Designing a minibinder against an Fe2OG dioxygenase domain

The target was an Fe2OG dioxygenase domain-containing protein from Bacteroidota, or possibly one domain of it. Its binding site combined short strands with neighbouring loops, and the binder was a helical protein of 63 residues. Every structure and outcome here was computed, and none was measured in an assay.

Target sequence: MNNLLPKDGTVHYYGKIFTEEQSEIYYVKLLKEINWQHDVVKIFGKEITTKRKVAFLGDEGISYKYSGKTKIAENWLKFILEIKSTVEQISGEKFNACLLNYYHNGSEAMSWHSDNEKEILKHSAIASISFGAERKFGFKHNFSKEEISLMLENGSLLIMKDETQIYWKHKLYTNAKITEPRVNLTFRTILND

Starting binder sequence: NTLTPEEFAAELARSRKSVHDAYGLDDKESQDKAIADLVAPDPEFVASLPKQQREFIAEERRK

Computed backbone of the complex, before any changes:
Amino acid sequence: MNNLLPKDGTVHYYGKIFTEEQSEIYYVKLLKEINWQHDVVKIFGKEITTKRKVAFLGDEGISYKYSGKTKIAENWLKFILEIKSTVEQISGEKFNACLLNYYHNGSEAMSWHSDNEKEILKHSAIASISFGAERKFGFKHNFSKEEISLMLENGSLLIMKDETQIYWKHKLYTNAKITEPRVNLTFRTILND
Amino acid sequence: NTLTPEEFAAELARSRKSVHDAYGLDDKESQDKAIADLVAPDPEFVASLPKQQREFIAEERRK
Repeated sequence: MNNLLPKDGTVHYYGKIFTEEQSEIYYVKLLKEINWQHDVVKIFGKEITTKRKVAFLGDEGISYKYSGKTKIAENWLKFILEIKSTVEQISGEKFNACLLNYYHNGSEAMSWHSDNEKEILKHSAIASISFGAERKFGFKHNFSKEEISLMLENGSLLIMKDETQIYWKHKLYTNAKITEPRVNLTFRTILND
Repeated sequence: NTLTPEEFAAELARSRKSVHDAYGLDDKESQDKAIADLVAPDPEFVASLPKQQREFIAEERRK
């Protein structure tokens, strides 16, 4: 498995790990069965509900702080445990939480950031599984500004680990031509008190 | 109405934290752009803001 990063971290793209049929089944279940919540930001004192929907699942007792608020993991769903088990078998990693993001179309994206919340076990693997619309995803080095990008396919697995969140930001690019949703599952190892 | 420099800086810091947490934005430039873009579609809200915040939004939108 080749590292996509030239330095300062490890990113492996496994490509599609589910058949087209499995990916469609999971995509439909994700749309129907997940308890999606709109995220809220507070700007100049006003609460603004974002269009992007999120959900957080995990082992009993898992939580993390987010903008001064504690998010408590909901119980795992059976089909999410199936996905989790497949990802753990392929990667050799173990995860105890999953953040889910629902992007309604190509205008919904994520700007440059790192997954560096202090509750995430340092250097641990973060597994990103994509369903639905294929989207462009990029990495930019914090100091050299070197950029690398790839397309995240339907039913595909990307793993980020080691120093990646220290030295690189990542981004989901906008694409106005994409009208179909993308659902992303990000498995993580959360440190619990 | 208007804000003191300290009041403006404090509210901007809270807003920057909110977009950092919600969107994963680590740098002030990206955070400030997101702040302006999120509030600009509500002109009644923008009109209700103190002068310094209205000027901030206008400047970030010009960039």

At the outset, binder residues from all four helices gathered around the target's I43 and F44. Along the first helix, the binder's E11, S15 and S18 hydrogen-bonded to the target's backbone, while A22 and Y23 reached target R52 and T50. Each round edited the best design so far, the working design, and was compared with it.

We began with I35K/L38M, and the predicted affinity fell sharply. In the binder's second helix, I35 had rested against target I43 and F44, and L38 against target I48. The variant could not be placed reliably on the target. A charged lysine in a greasy patch was a plausible cause, though the two edits were not separated.

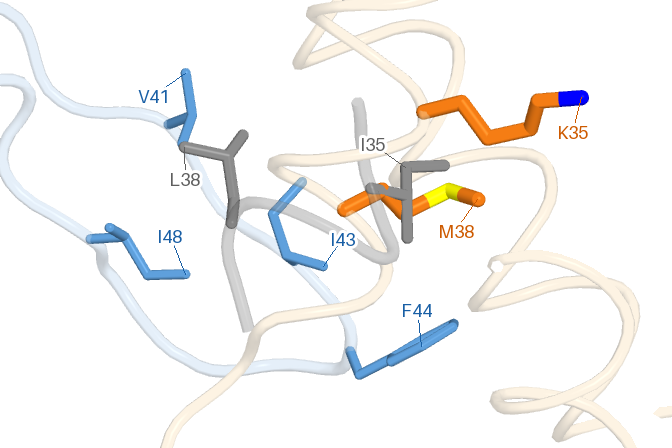
I35K/L38M laid onto the earlier pose near target V41, I43, F44 and I48, with old side chains gray, new ones orange and target residues blue. In every panel, a dashed line is a polar contact in that particular model; the description keeps to bonds found in a majority of the models.

Carrying S15V, the binder was predicted to be about as strong as the working design. Valine, in the first helix, touched target I43 and F44 but could not keep serine's hydrogen bond to the F44 backbone, and the bond from binder S18 went too. Added nonpolar contact may have offset those losses.

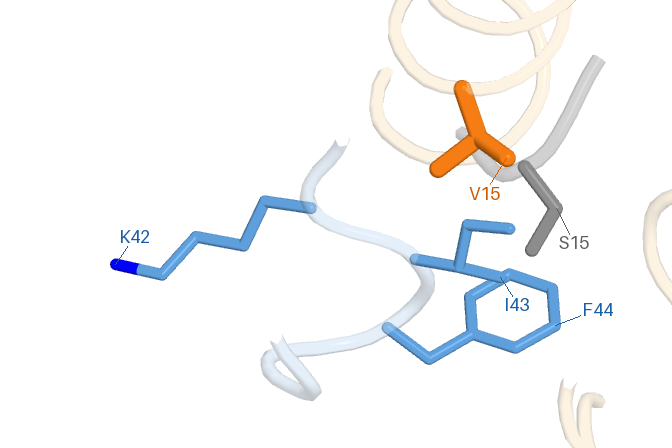
S15V beside target K42, I43 and F44.

Following I35V, the target was expected to be bound equally well. Valine is one carbon shorter than isoleucine, yet it still reached both target I43 and F44, so a smaller hydrophobic side chain seemed sufficient here.

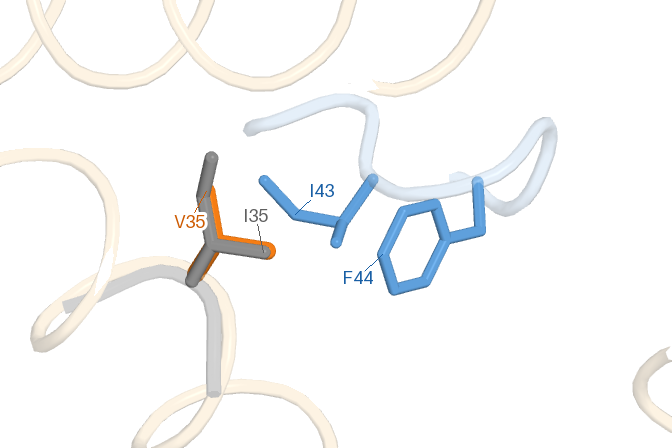
I35V with target I43 and F44.

The R14E/S15G variant bound, in the model, about as strongly as the working design. In the first helix, arginine had made no lasting contact, whereas glutamate formed a salt bridge with target K42. Glycine gave up serine's hydrogen bond and only grazed the target. A gain and a loss may have cancelled.

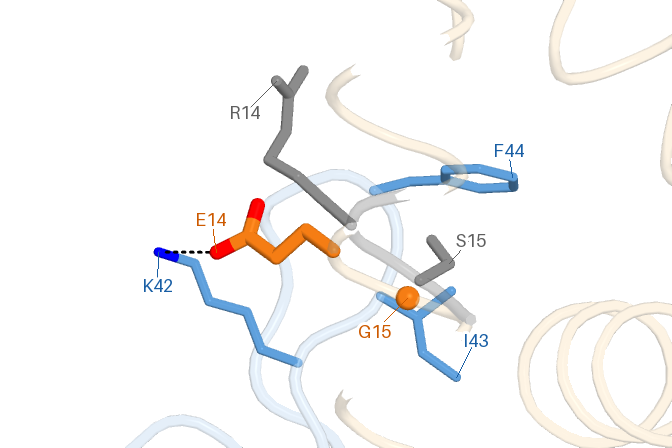
R14E/S15G near target K42, I43 and F44.

For Q53A/F56Y, the computed affinity held steady. Both positions in the fourth helix still met target F44, with tyrosine preserving an aromatic ring. Binder F8 joined them, while binder I35 and I57 drew away from F44, so the cluster apparently tolerated some rearrangement.

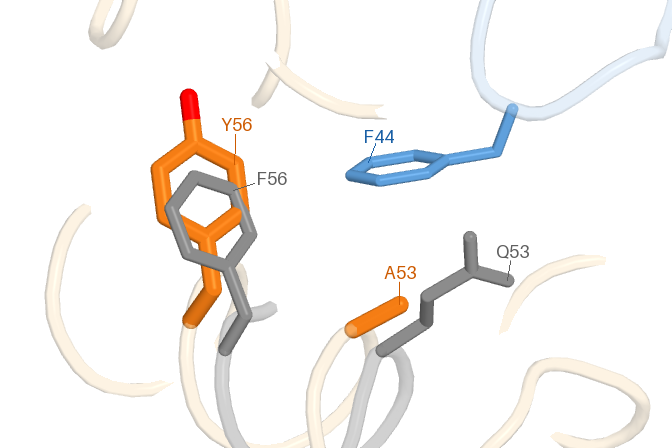
Q53A/F56Y around target F44.

With E11Q, the binder was probably no stronger or weaker. Glutamate in the first helix had lain against target F44 and hydrogen-bonded to its backbone. Glutamine hardly reached it, though binder L12 moved into contact. That hydrogen bond appeared dispensable.

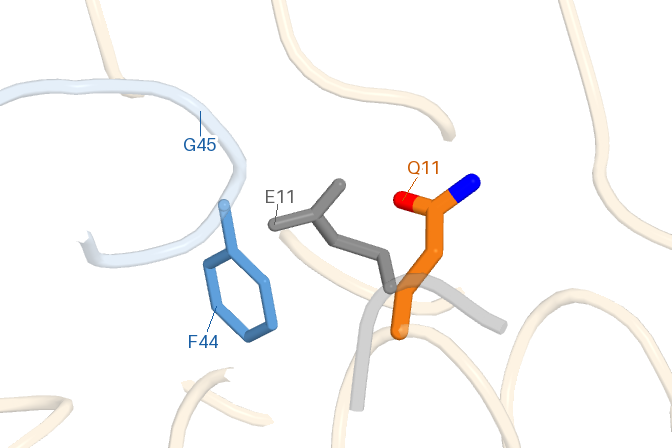
E11Q beside target F44 and G45.

After S15L, predicted binding stayed level. Like valine, leucine leaned on target I43 and F44, and the hydrogen bonds from binder positions 15 and 18 were lost. The larger hydrophobic group fitted but brought no evident advantage.

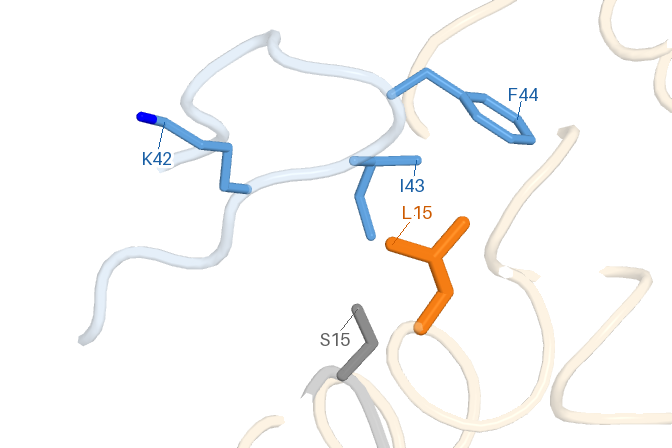
S15L with target K42, I43 and F44.

The L12A variant was modelled to bind as strongly as the working design. This first-helix leucine had only brushed target F44, and alanine made no consistent contact, so there was presumably little to lose.

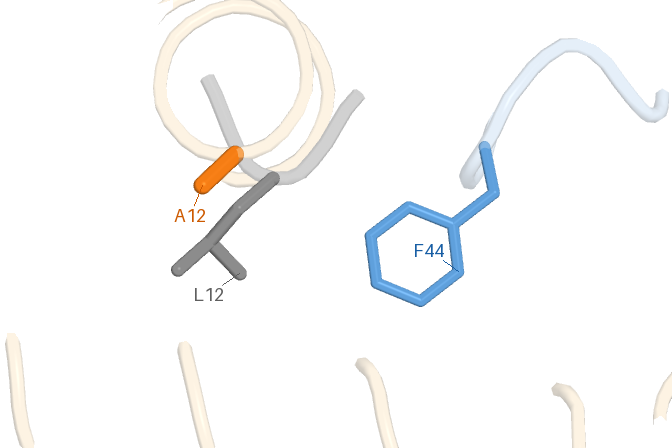
L12A near target F44.

For D42H/F45H, the predicted affinity again changed little. The binder's loop residue D42 gave up its salt bridge to target K46, and histidine settled against target I48. In the third helix, the other histidine kept phenylalanine's contact with target K46 but not with F44, which binder L12 now touched. Neither original side chain looked essential. Nothing so far had been carried forward.

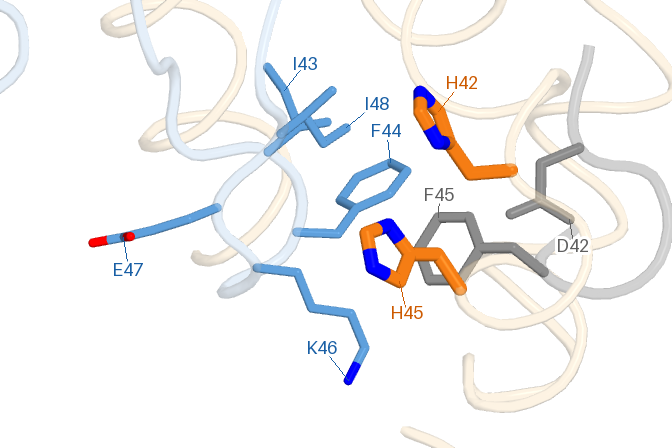
D42H/F45H near target I43, F44, K46, E47 and I48.

Carrying R14E/L25G, the binder was predicted to be far stronger, and it became the working design. Leucine, in the loop after the first helix, had merely skimmed target S111. With glycine there, the binder's main chain hydrogen-bonded to that of target W112, and binder Y23 paired likewise with target S111. Binder L12 and V19 also gained contacts with target F44 and I43, while E14 only grazed target K42. Glycine has no side chain and adopts backbone angles that other residues resist, which may have let the two chains meet, although this round alone could not divide the credit.

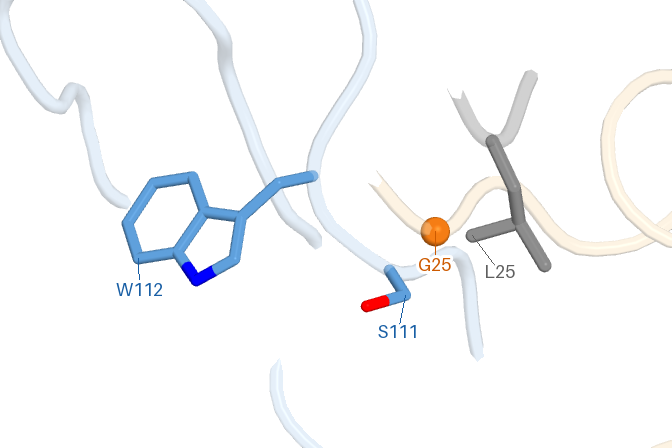
L25G beside target S111 and W112.

Following F56V, the target was expected to be bound much more weakly. Phenylalanine in the fourth helix had lain against target F44, and valine fell short. New contacts to F44 from binder S15 and F45 did not make up for it. Since tyrosine had been tolerated earlier, this position seemed to need a large ring.

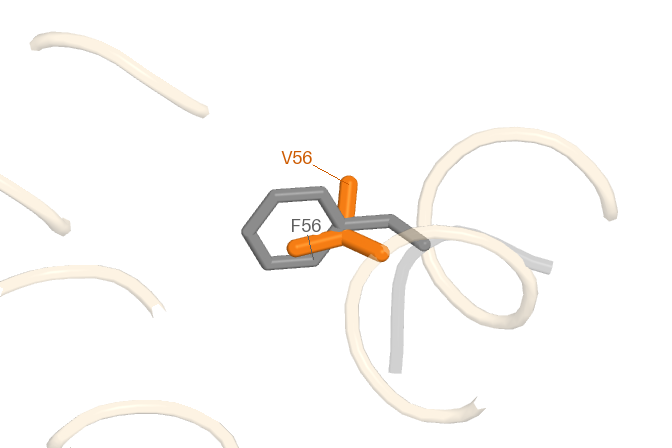
F56V, with the old binder laid onto the new pose and no target residue close enough to draw.

The E14K/G25L variant bound far less strongly in the prediction. Lysine, like glutamate, scarcely touched target K42, though it brought a like charge near it. Restoring leucine removed the main-chain bond to target W112, and binder V19 and L38 left target I43. The contacts pointed toward position 25, but two things had changed at once.

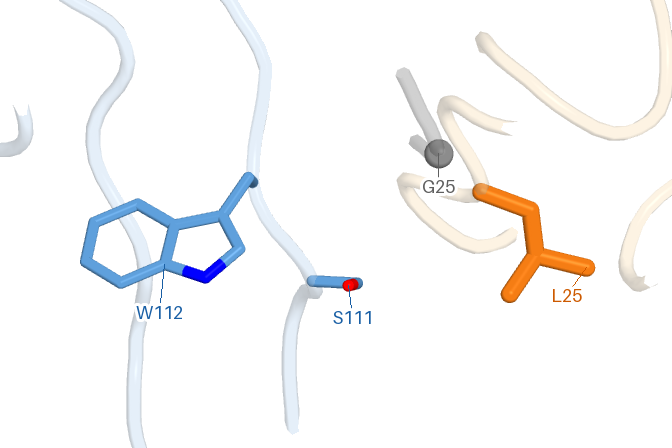
G25L with target S111 and W112.

For S18A/Q53M, the computed affinity was about unchanged. In the first helix, alanine traded serine's contact and hydrogen bond with target K42 for a nonpolar contact with target V41. Methionine stayed against target F44, as glutamine had. Binder D21 and A22 gained contacts with target Y66 and V41, perhaps compensating for the lost bond.

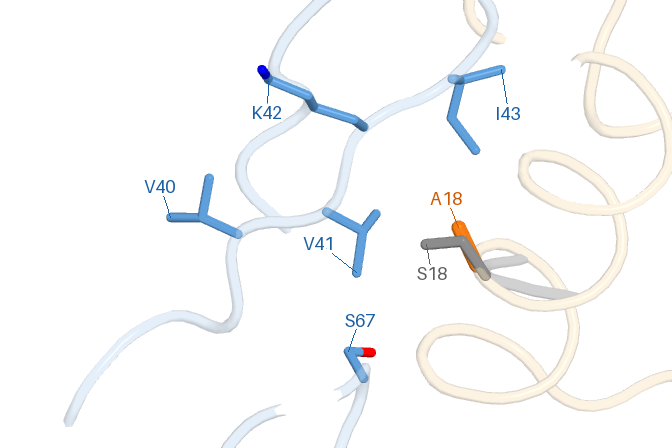
S18A among target V40, V41, K42, I43 and S67.

With S15L/D21N, the binder was probably a much weaker one. Leucine again replaced a hydrogen bond with contact to target I43 and F44, while binder S18 and V19 lost hold of target K42 and I43. Further along the first helix, aspartate had just reached target S67, and asparagine lay against target Y66. S15L alone had been harmless, which cast suspicion on losing the aspartate's charge, but that test predated the new loop. The contacts did not settle the matter.

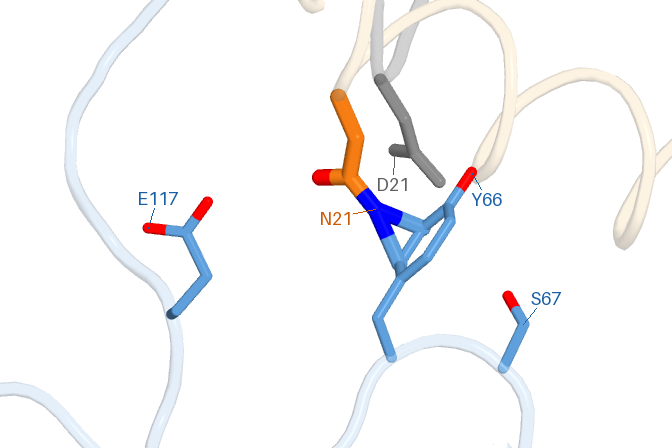
D21N near target Y66, S67 and E117.

After Y23R, predicted binding dropped steeply. At the end of the first helix, arginine kept the main-chain bond to target S111 but lost tyrosine's contacts with target V41 and T50. A flexible, charged chain was presumably a poor substitute for a ring on that surface, especially with target R52 nearby.

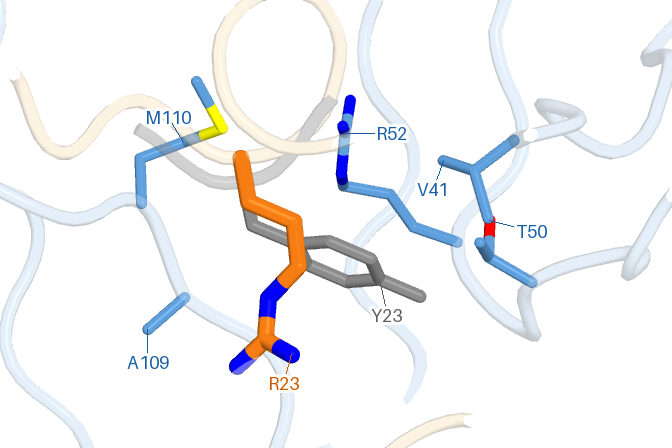
Y23R among target V41, T50, R52, A109 and M110.

The G25V variant was modelled to bind far less strongly. Valine made only glancing contact with target S111, W112 and H113. The main-chain bond to W112 disappeared, as did the contact between binder V19 and target I43. Because E14 stayed in place, this round isolated the importance of glycine. Both leucine and valine apparently kept the loop from pairing with the target.

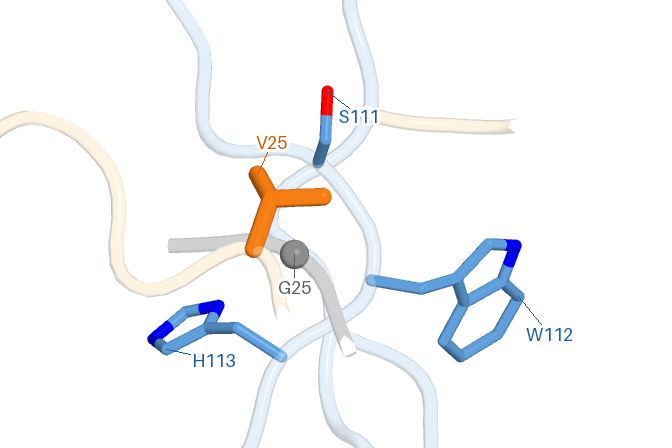
G25V near target S111, W112 and H113, with the old binder laid onto the new pose.

For S15D/A22G, the predicted affinity declined, though less drastically. Aspartate kept the hydrogen bond to the target's F44 backbone, and glycine kept the main-chain bond to target R52. Binder D21 even gained contacts with target Y66 and S67. Yet binder Y23 and G25 lost their bonds to target S111 and W112. Glycine may have loosened the end of the first helix, or aspartate may have shifted it.

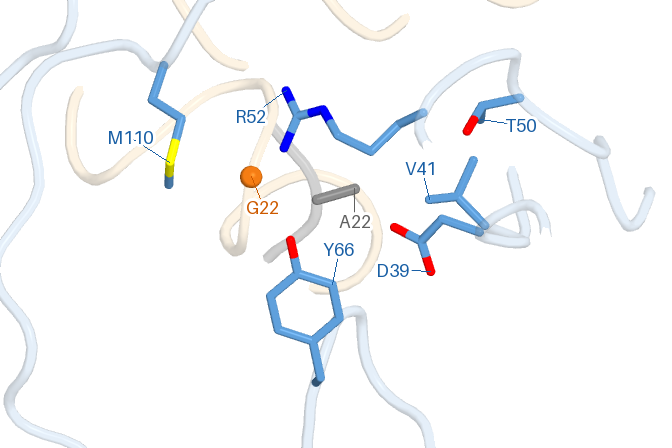
A22G among target D39, V41, T50, R52, Y66 and M110.

Carrying H20R, the binder was predicted to be stronger, and the edit was kept. Histidine in the first helix had hardly reached target H113. The longer, positively charged arginine formed a salt bridge with target E117 and hydrogen-bonded to target N116 and the S114 backbone. Binder D21 also engaged target Y66 and S67, and binder D26 met target H113. Arginine's reach and several hydrogen-bond donors seemed well suited to this polar loop.

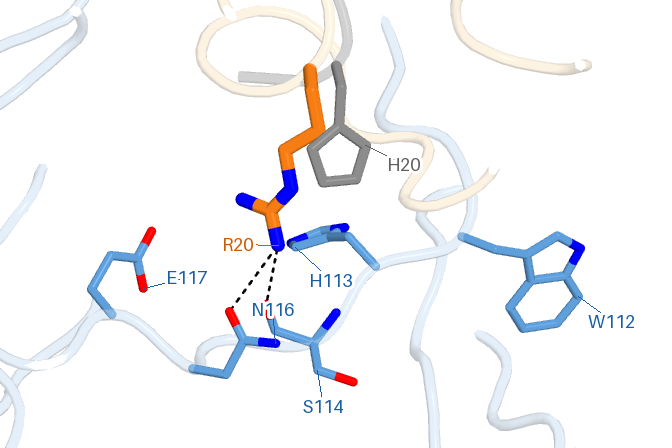
H20R with target W112, H113, S114, N116 and E117.

The best design overall was therefore R14E/H20R/L25G, with a confidently modelled interface and far better predicted binding than the start.

Final binder sequence: NTLTPEEFAAELAESRKSVRDAYGGDDKESQDKAIADLVAPDPEFVASLPKQQREFIAEERRK

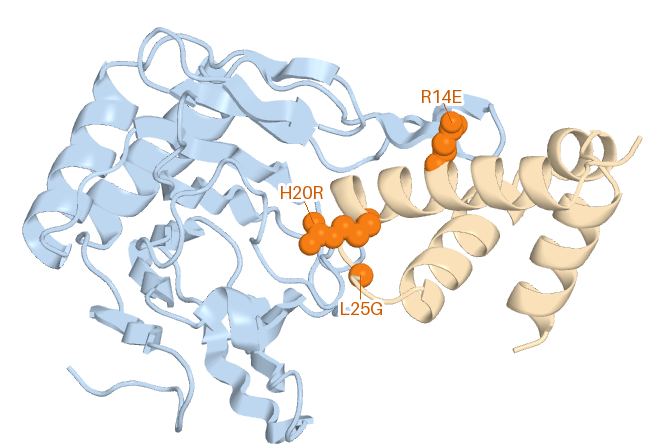
The whole final complex, with the target pale blue, the binder pale orange and the side chains that differ from the start as orange spheres.

Taken together, the predictions favored a binder that held two parts of this target. The first was the hydrophobic pair I43 and F44, which suited an aromatic ring at binder position 56 and a nonpolar side chain at 35. The second was the target loop from S111 to E117, which suited glycine at binder position 25 for main-chain pairing and arginine at 20 for the salt bridge and hydrogen bonds. Between them, binder Y23 covered target V41 and T50. In the final model, binder D21 also hydrogen-bonded to target Y66 and S67, and binder D26 formed a salt bridge with target K169.

Binder positions 11, 12, 15, 18, 42, 45 and 53 tolerated change in at least one setting, and the value of E14 was never isolated. The predictions argued against leucine or valine at 25, a small side chain at 56 and arginine at 23. They also urged caution with lysine at 35, asparagine at 21 and glycine at 22, though each of those was tested only alongside another edit.